# Minibinder changes against a rhodanese-like protein

The target is a rhodanese-like protein from Actinomycetes.

Target sequence: MVVLDQRLLESCRRYVDDMPPRFNYMTSPELAKALESHPDAYFVLDNRTPEAYAAGHIPGAVNMWFKDVLSDSNLALLPRDKTIVIVCWVGHTASQLVALLGLLGFTVAGLQYGMGESPVPDSPRAGWRDLGLPLEKKIG

Starting binder: GLNIQFDSLEAMYAFIEDSALRELRDYDPSLRARLIAIEPGRQRNADGEIVDIVVFRFLAQRGIHSKITAVVDFDEYRVFALTLLINYPPPRQ

Structure prediction before any mutation:
Amino acid sequence: MVVLDQRLLESCRRYVDDMPPRFNYMTSPELAKALESHPDAYFVLDNRTPEAYAAGHIPGAVNMWFKDVLSDSNLALLPRDKTIVIVCWVGHTASQLVALLGLLGFTVAGLQYGMGESPVPDSPRAGWRDLGLPLEKKIG
Amino acid sequence: GLNIQFDSLEAMYAFIEDSALRELRDYDPSLRARLIAIEPGRQRNADGEIVDIVVFRFLAQRGIHSKITAVVDFDEYRVFALTLLINYPPPRQ
């Protein structure tokens, strides 16, 4: 018999019950429009490795590697009054962080299809780079 | 970051331009970007300090823009940082 932490279980049930119709996702065109129209309403969190971030990222994105996001110092940097948009390569690790940060009370969304350029041949090609959206790169 | 000193303004500017063109070529080898503007200026950095910058703007096919912003010292011809924005949308007409 599995003994479940009842406080955590209640939080998970509440998270599922409060799930919005779009399951906490944004498309790349939606995010691009949102950043243009309301740049102060969003915090773009790139959860890829520092090397992937350095090779090109969404303008203004902050890098916090997936394994480091829940450190005390990184959690202190996350805004409570903005929508945190979490970005990875194709959406997989971002979806896990959306759930974790959502349980912690942050307003979060995942970028559908992430940065894109998936090596999988049948991938929808709807990620940020697939659509030719702006990239920022720090050289050096 | 960078900390590269050049013998002249011309050499510093060549480095900035070549750096941008190399990265644009790596991003898409079919792009034919050309330099269309050099704009010296100032910008507030992450520490709150005002620093000297220069912006090089590039135009490629289909009206697509890119720009590289260099944080510099104009007296010493030194580059401290380069930030490239690829596929920057043009201003609305």
């Amino acid at each position: 018999m599995v003994v479940l932490d009842q406080r955590l279980l209640e939080s998970c049930r509440r998270y599922v019950d409060d799930m919005p119709p779009r399951f906490n996702y944004m498309t790349s065109p939606e995010l691009a429009k949102a950043l243009e129209s309301h740049p102060d309403a969003y915090f773009v969190l790139d959860n890829r490795t520092p090397e992937a971030y350095a090779a090109g990222h969404i303008p203004g994105a902050v890098n916090m590697w997936f394994k480091d996001v829940l450190s005390d110092s990184n959690l202190a940097l996350l805004p409570r009054d903005k929508t945190i948009v979490i970005v990875c390569w194709v959406g997989h690790t971002a979806s896990q962080l959306v759930a974790l940060l959502g349980l912690l009370g942050f307003t979060v969304a995942g970028l559908q299809y992430g940065m894109g350029e998936s090596p999988v041949p049948d991938s929808p090609r709807a990620g940020w780079r697939d659509l030719g959206l702006p990239l920022e790169k720090k050289i050096g | 970051g960078l900390n590269i000193q050049f013998d002249s303004l011309e050499a510093m500017y060549a480095f900035i331009e070549d750096s941008a063109l190399r990265e644009l070529r790596d991003y898409d080898p079919s792009l034919r970007a050309r330099l269309i503007a050099i704009e010296p200026g100032r910008q507030r950095n992450a520490d709150g300090e005002i620093v000297d910058i220069v912006v090089f703007r590039f135009l490629a096919q289909r009206g697509i823009h890119s720009k590289i912003t260099a944080v510099v010292d104009f007296d010493e011809y030194r580059v401290f940082a380069l930030t490239l924005l690829i596929n920057y949308p043009p201003p609305r007409q």

Nothing here is measured experimentally; all structures and binding effects are computational predictions.

## E23→R

The predicted effect of E23→R, judged against the starting binder, is a reduction in binding. On the binder's first helix, E23 forms a salt bridge with target K137. Arginine still packs against K137 and I139 but puts like charges together, the likely cost. The starting binder remains the parent.

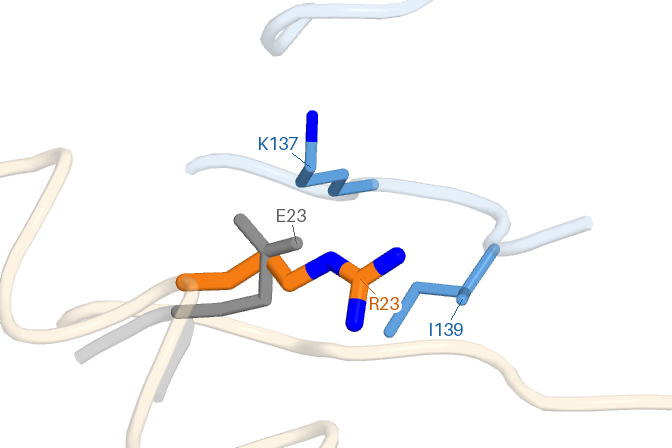
E23→R near target K137 and I139, with the old side chain gray, the new one orange and target residues blue. Here and below, any dashes link polar atoms that lie close in one sampled model; only those that persist from model to model count as bonds in the text.

## L82→P/L84→H/L85→F

The L82→P/L84→H/L85→F candidate is predicted to underperform the parent by far, and cannot be placed reliably on the target. In the parent's fifth strand, L82 and L84 pair backbone to backbone with target I139 and K137, while L85 rests on P59 and E136. Proline lacks an amide hydrogen and could disrupt that pairing, though no change is isolated.

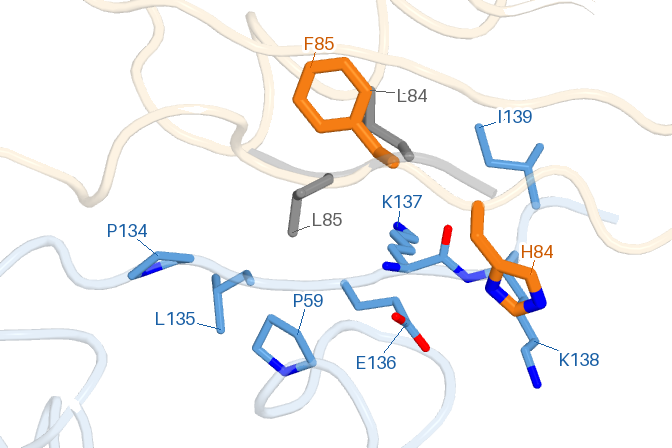
L85→F and L84→H overlaid on the parent's pose, near target P59 and P134 through I139.

## L82→E/L85→V

With L82→E/L85→V in place, predicted binding is far weaker, and the binding mode is uncertain. Glutamate replaces a hydrophobic partner for target I139, and valine has less reach toward P59 and E136. Either could contribute.

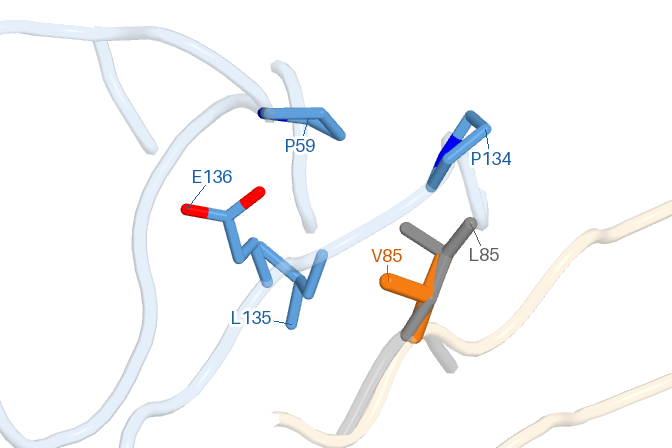
L85→V overlaid on the parent's pose, near target P59, P134, L135 and E136.

## S19→Q/I64→R

S19→Q/I64→R outperforms the parent in predicted binding. Binder position 19, on the first helix, only grazes target I139 before and after, and position 64, on the fourth strand, makes no lasting contact. The contacts do not explain the gain. This candidate becomes the parent.

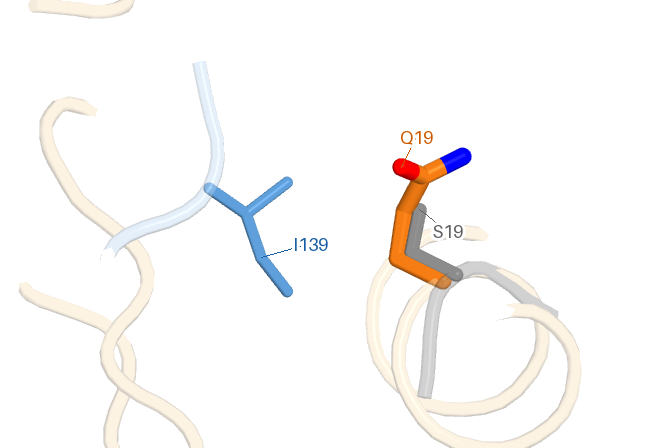
S19→Q beside target I139.

## P90→Y

Carrying P90→Y, the binder roughly matches the parent in modelled binding. Neither proline nor tyrosine at this loop position engages the target consistently, and the parent keeps P90.

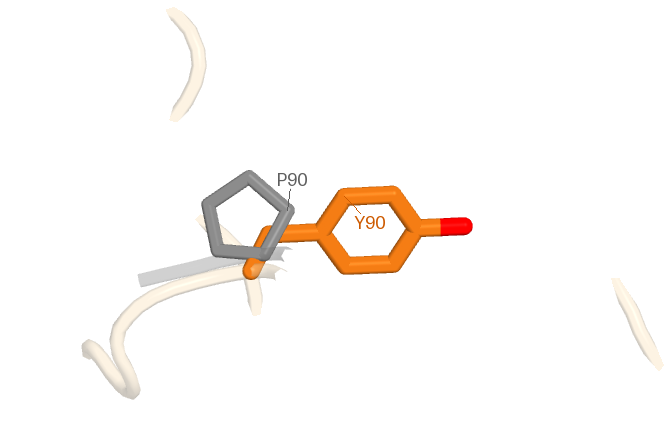
P90→Y, with no target residue near enough to draw.

## E23→Q/T83→S/I86→Y

The computed effect of E23→Q/T83→S/I86→Y is a large reduction in binding. Binder Q23 trades the salt bridge to target K137 for a hydrogen bond. On the fifth strand, S83 hydrogen-bonds to E136 where threonine packed, and Y86 keeps the backbone bond to L135 while adding packing. Binder N87 loses its hydrogen bond to target G132. The new contacts apparently cannot offset the losses.

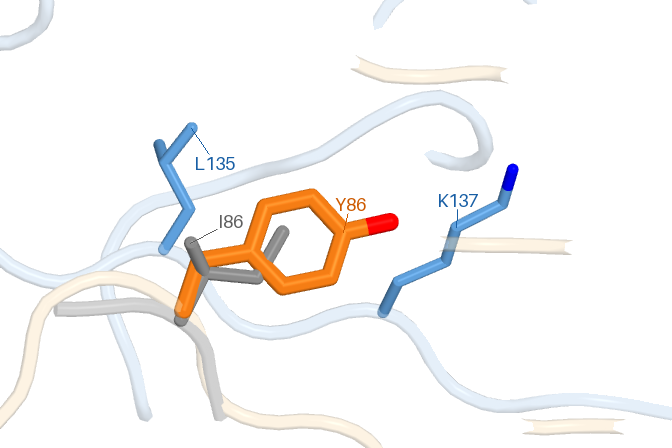
I86→Y near target L135 and K137.

## D26→Y/I68→D/L84→Q

The D26→Y/I68→D/L84→Q candidate falls far short of the parent in predicted binding, with no dependable placement. In the parent, helical D26 has no persistent target contact, I68 brushes target I139, and L84 pairs with K137. Making two hydrophobic strand residues polar may unsettle the binder's sheet.

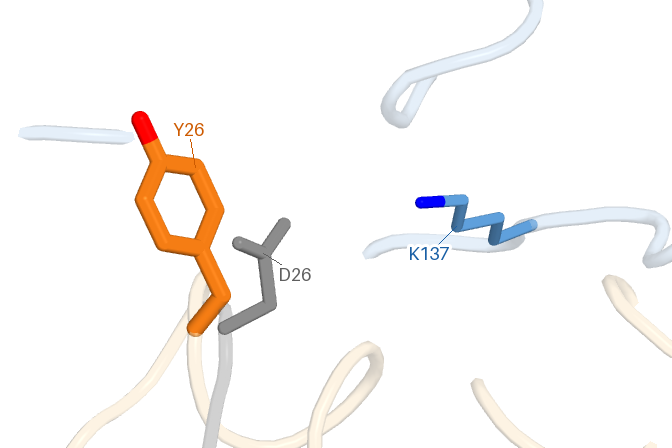
D26→Y overlaid on the parent's pose, near target K137.

## Y27→H/L84→N/Y88→R

With Y27→H/L84→N/Y88→R, binding is expected to be far weaker, and no trustworthy complex emerges. The parent's helical Y27 lies against target L135, and its loop residue Y88 skims P134. Asparagine at 84 is a poor strand former and might disturb pairing with K137, but the three effects cannot be separated.

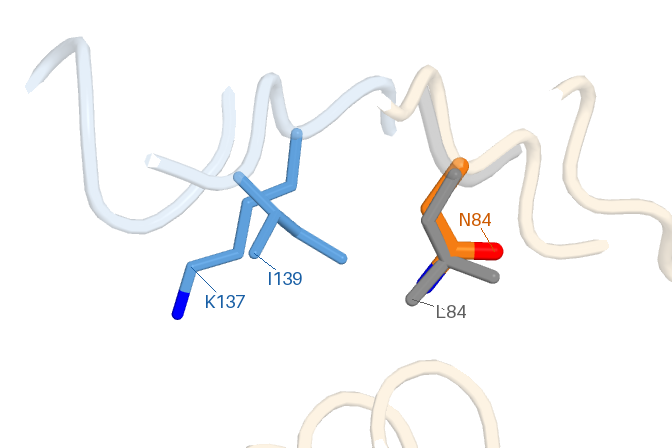
L84→N overlaid on the parent's pose, near target K137 and I139.

## I86→E

I86→E ranks far below the parent in predicted binding. The backbone bond to target L135 survives, but the binder shifts, losing E23's packing on target K137 and N87's bond to G132. A branched hydrophobic side chain probably seats this strand better than a charged one.

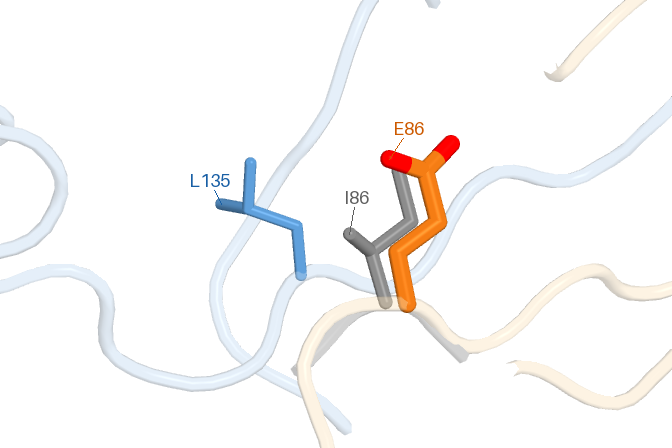
I86→E beside target L135.

## L2→V/E23→D

Carrying L2→V/E23→D, the binder underperforms the parent in modelled binding. Loop residue L2 packs against target G140, whereas valine only brushes I139 and G140. D23 retains the packing and the K137 salt bridge. Shorter reach at either position may be responsible.

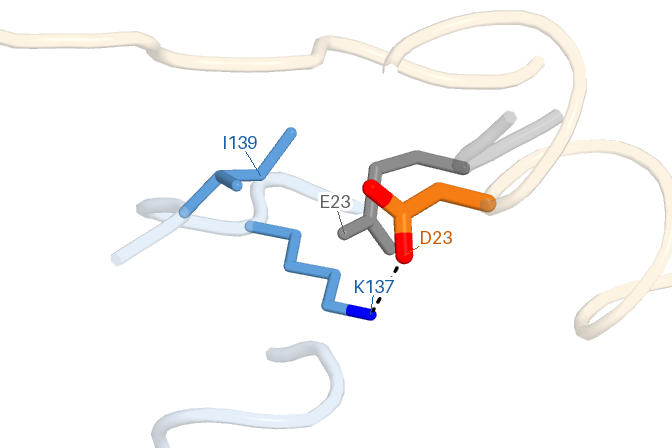
E23→D near target K137 and I139.

## Y27→E/L82→F

The predicted effect of Y27→E/L82→F is a reduction in binding. Binder E27 still touches target L135 and gains a salt bridge with R129, while F82 preserves both contacts with I139. Binder A81 and L84 gain packing on G140 and K137, respectively, but E23 loses its packing on K137. These mixed changes give no clear explanation.

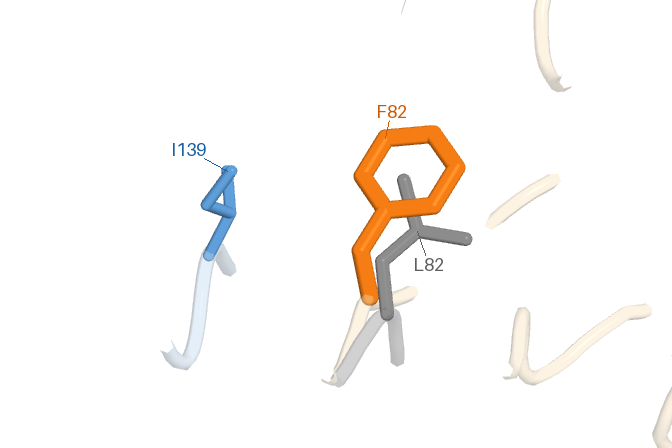
L82→F beside target I139.

## E23→D/T83→W

The E23→D/T83→W candidate trails the parent by far in computed binding, and its position on the target is unresolved. D23 kept its salt bridge in an earlier candidate, so suspicion falls on tryptophan, which may be too bulky where T83 meets target E136.

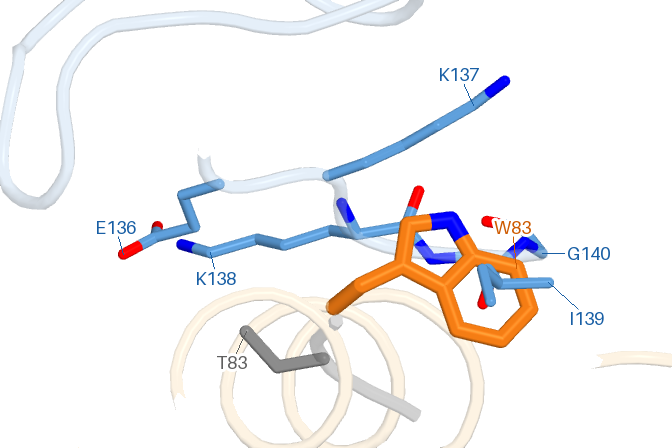
T83→W overlaid on the parent's pose, near target E136 through G140.

## N87→S

With N87→S in place, predicted binding is weaker. Just past the binder's fifth strand, N87 hydrogen-bonds to the backbone of target G132. Serine only grazes G132 and P134, and is probably too short to make that bond.

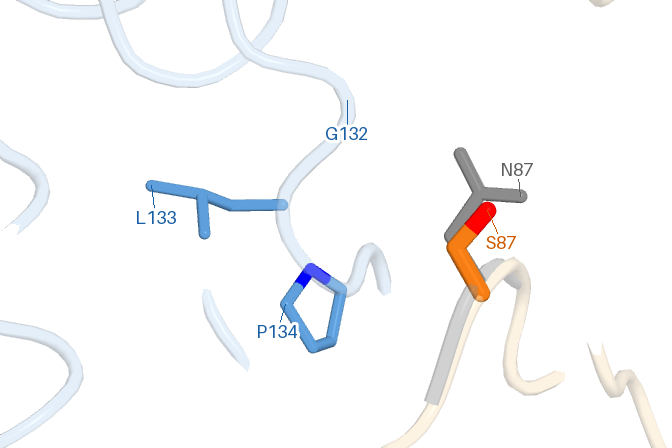
N87→S near target G132, L133 and P134.

## A60→N/R64→I/A81→D

A60→N/R64→I/A81→D outperforms the parent in predicted binding. On the fifth strand, D81 forms a salt bridge with target K138, where alanine had no regular contact. Binder strand positions 60 and 64, the latter restored to isoleucine, stay out of steady contact. The charge pair is a plausible cause, though not tested alone. This candidate becomes the parent.

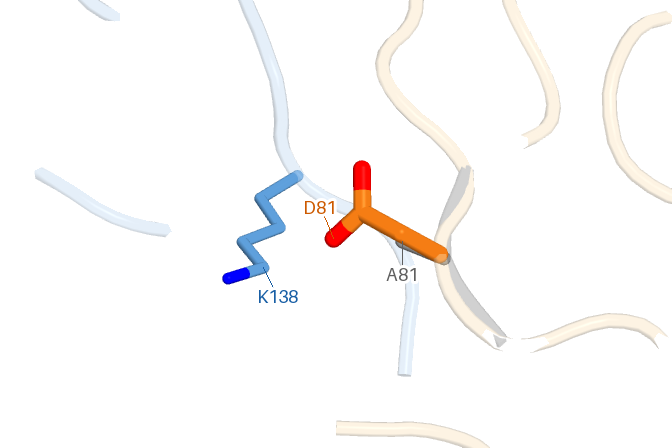
A81→D beside target K138.

## I86→Y/N87→V

Carrying I86→Y/N87→V, the binder falls far behind the parent in modelled binding. Y86 keeps its backbone bond and adds packing on target L135, and binder Y88 gains contact with R129 and L135. V87 still touches G132, but its side chain cannot hydrogen-bond. Extra packing again seems a poor substitute for that bond.

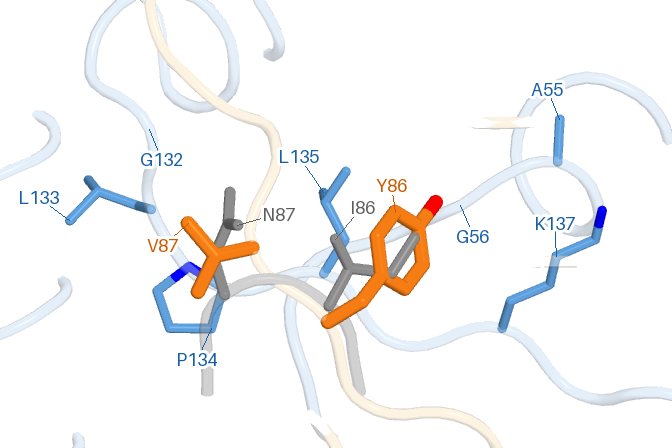
I86→Y/N87→V near target A55, G56, G132 through L135, and K137.

## P90→Y

The predicted effect of P90→Y on the current parent is an improvement in binding. Where proline had no stable contact, tyrosine nestles against target A32, L35, E36, W128 and P134, a largely hydrophobic patch suited to an aromatic ring. Binder Y88 and P91 gain packing on P134 and L133, respectively, while N87 loses its packing on G132 but keeps the hydrogen bond.

The same change was neutral before A60→N/R64→I/A81→D, so its benefit appears to depend on that background, for reasons the contacts leave open. This candidate becomes the parent.

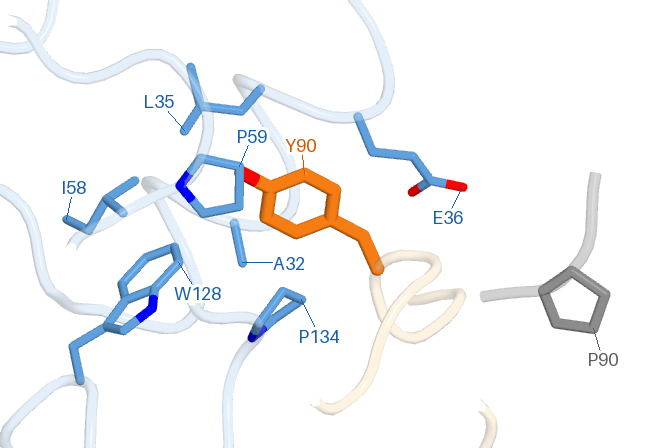
P90→Y with the old binder overlaid on the new pose, near target A32, L35, E36, W128 and P134.

## N87→V/P91→L

The N87→V/P91→L candidate is predicted to underperform the parent by far. Binder position 87 loses its bond to target G132, and 91 leaves L133. Y90 also slips off A32 and L35, and L85 off E136. Asparagine's bond and proline's rigidity may together hold this loop in place.

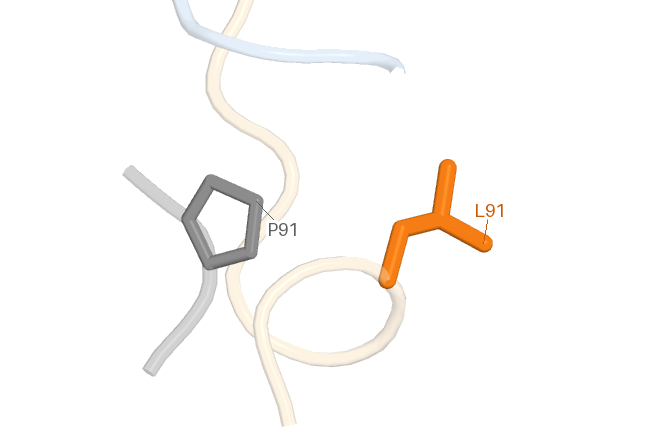
P91→L with the old binder overlaid on the new pose and no target residue near enough to draw.

## E23→K

With E23→K in place, expected binding is weaker. Like arginine, lysine keeps the packing on target K137 and I139 but forfeits the salt bridge, supporting a preference for negative charge here.

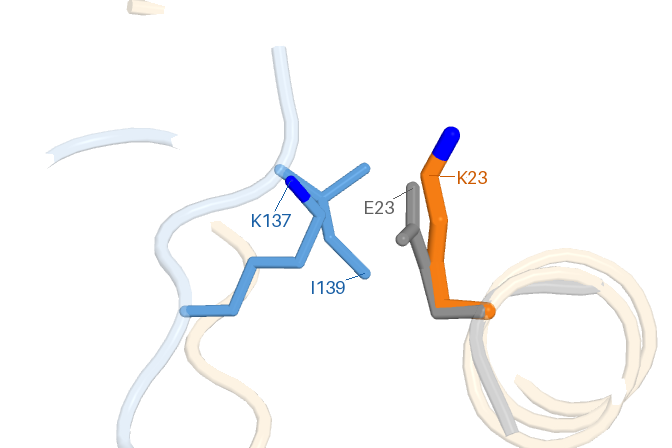
E23→K near target K137 and I139.

## Y27→R/N87→S/Y90→H

Y27→R/N87→S/Y90→H ranks far below the parent in predicted binding. Binder R27 leaves target L135 for a salt bridge with E117 and a hydrogen bond to the R129 backbone. S87 loses the G132 bond, and H90 abandons the hydrophobic patch for E117. Binder L85, Y88 and P91 lose packing on E136, P134 and L133, respectively. The new polar contacts apparently do not compensate, and the parent stands.

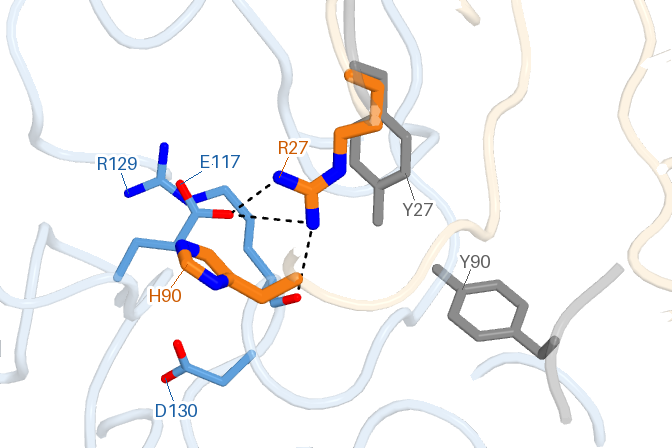
Y90→H and Y27→R with the old binder overlaid on the new pose, near target E117, R129 and D130.

## What the predictions favor

The best design carries S19→Q/A60→N/A81→D/P90→Y. It has a confidently modelled interface and is predicted to bind far better than the starting binder.

Final binder: GLNIQFDSLEAMYAFIEDQALRELRDYDPSLRARLIAIEPGRQRNADGEIVDIVVFRFLNQRGIHSKITAVVDFDEYRVFDLTLLINYPYPRQ

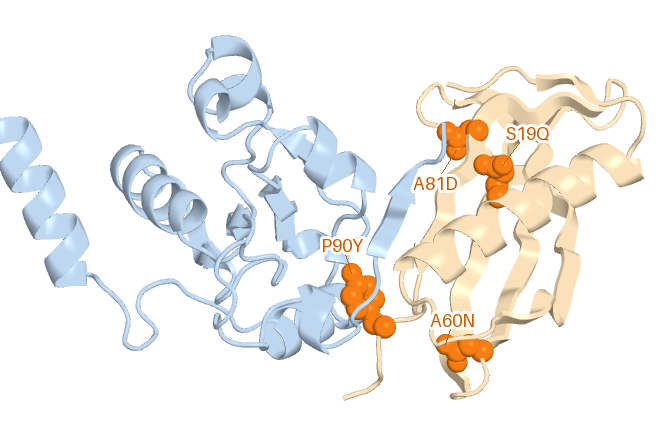
The final complex, with the target pale blue, the binder pale orange and side chains changed from the start as orange spheres.

The predictions favor a binder strand paired with the target's, with L82, L84 and I86 bonding to the backbones of I139, K137 and L135. Aliphatic side chains suit these positions and binder L85, which covers target P59 and E136, with a compact threonine at 83. Acidic residues at binder 23 and 81 complement target K137 and K138, while L2 and Y27 pack on G140 and L135.

Beyond the strand, they favor asparagine at binder 87 to reach the target G132 backbone, with Y88 and P91 against P134 and L133. Given the final background, tyrosine at 90 covers the patch around target L35 and W128.

The clearest things to avoid are positive charge at binder 23, glutamate at 86 and loss of the N87 hydrogen bond. Proline at 82, tryptophan at 83, polar residues at 84 and tyrosine at 86 are also suspect, although each is tested only alongside other changes.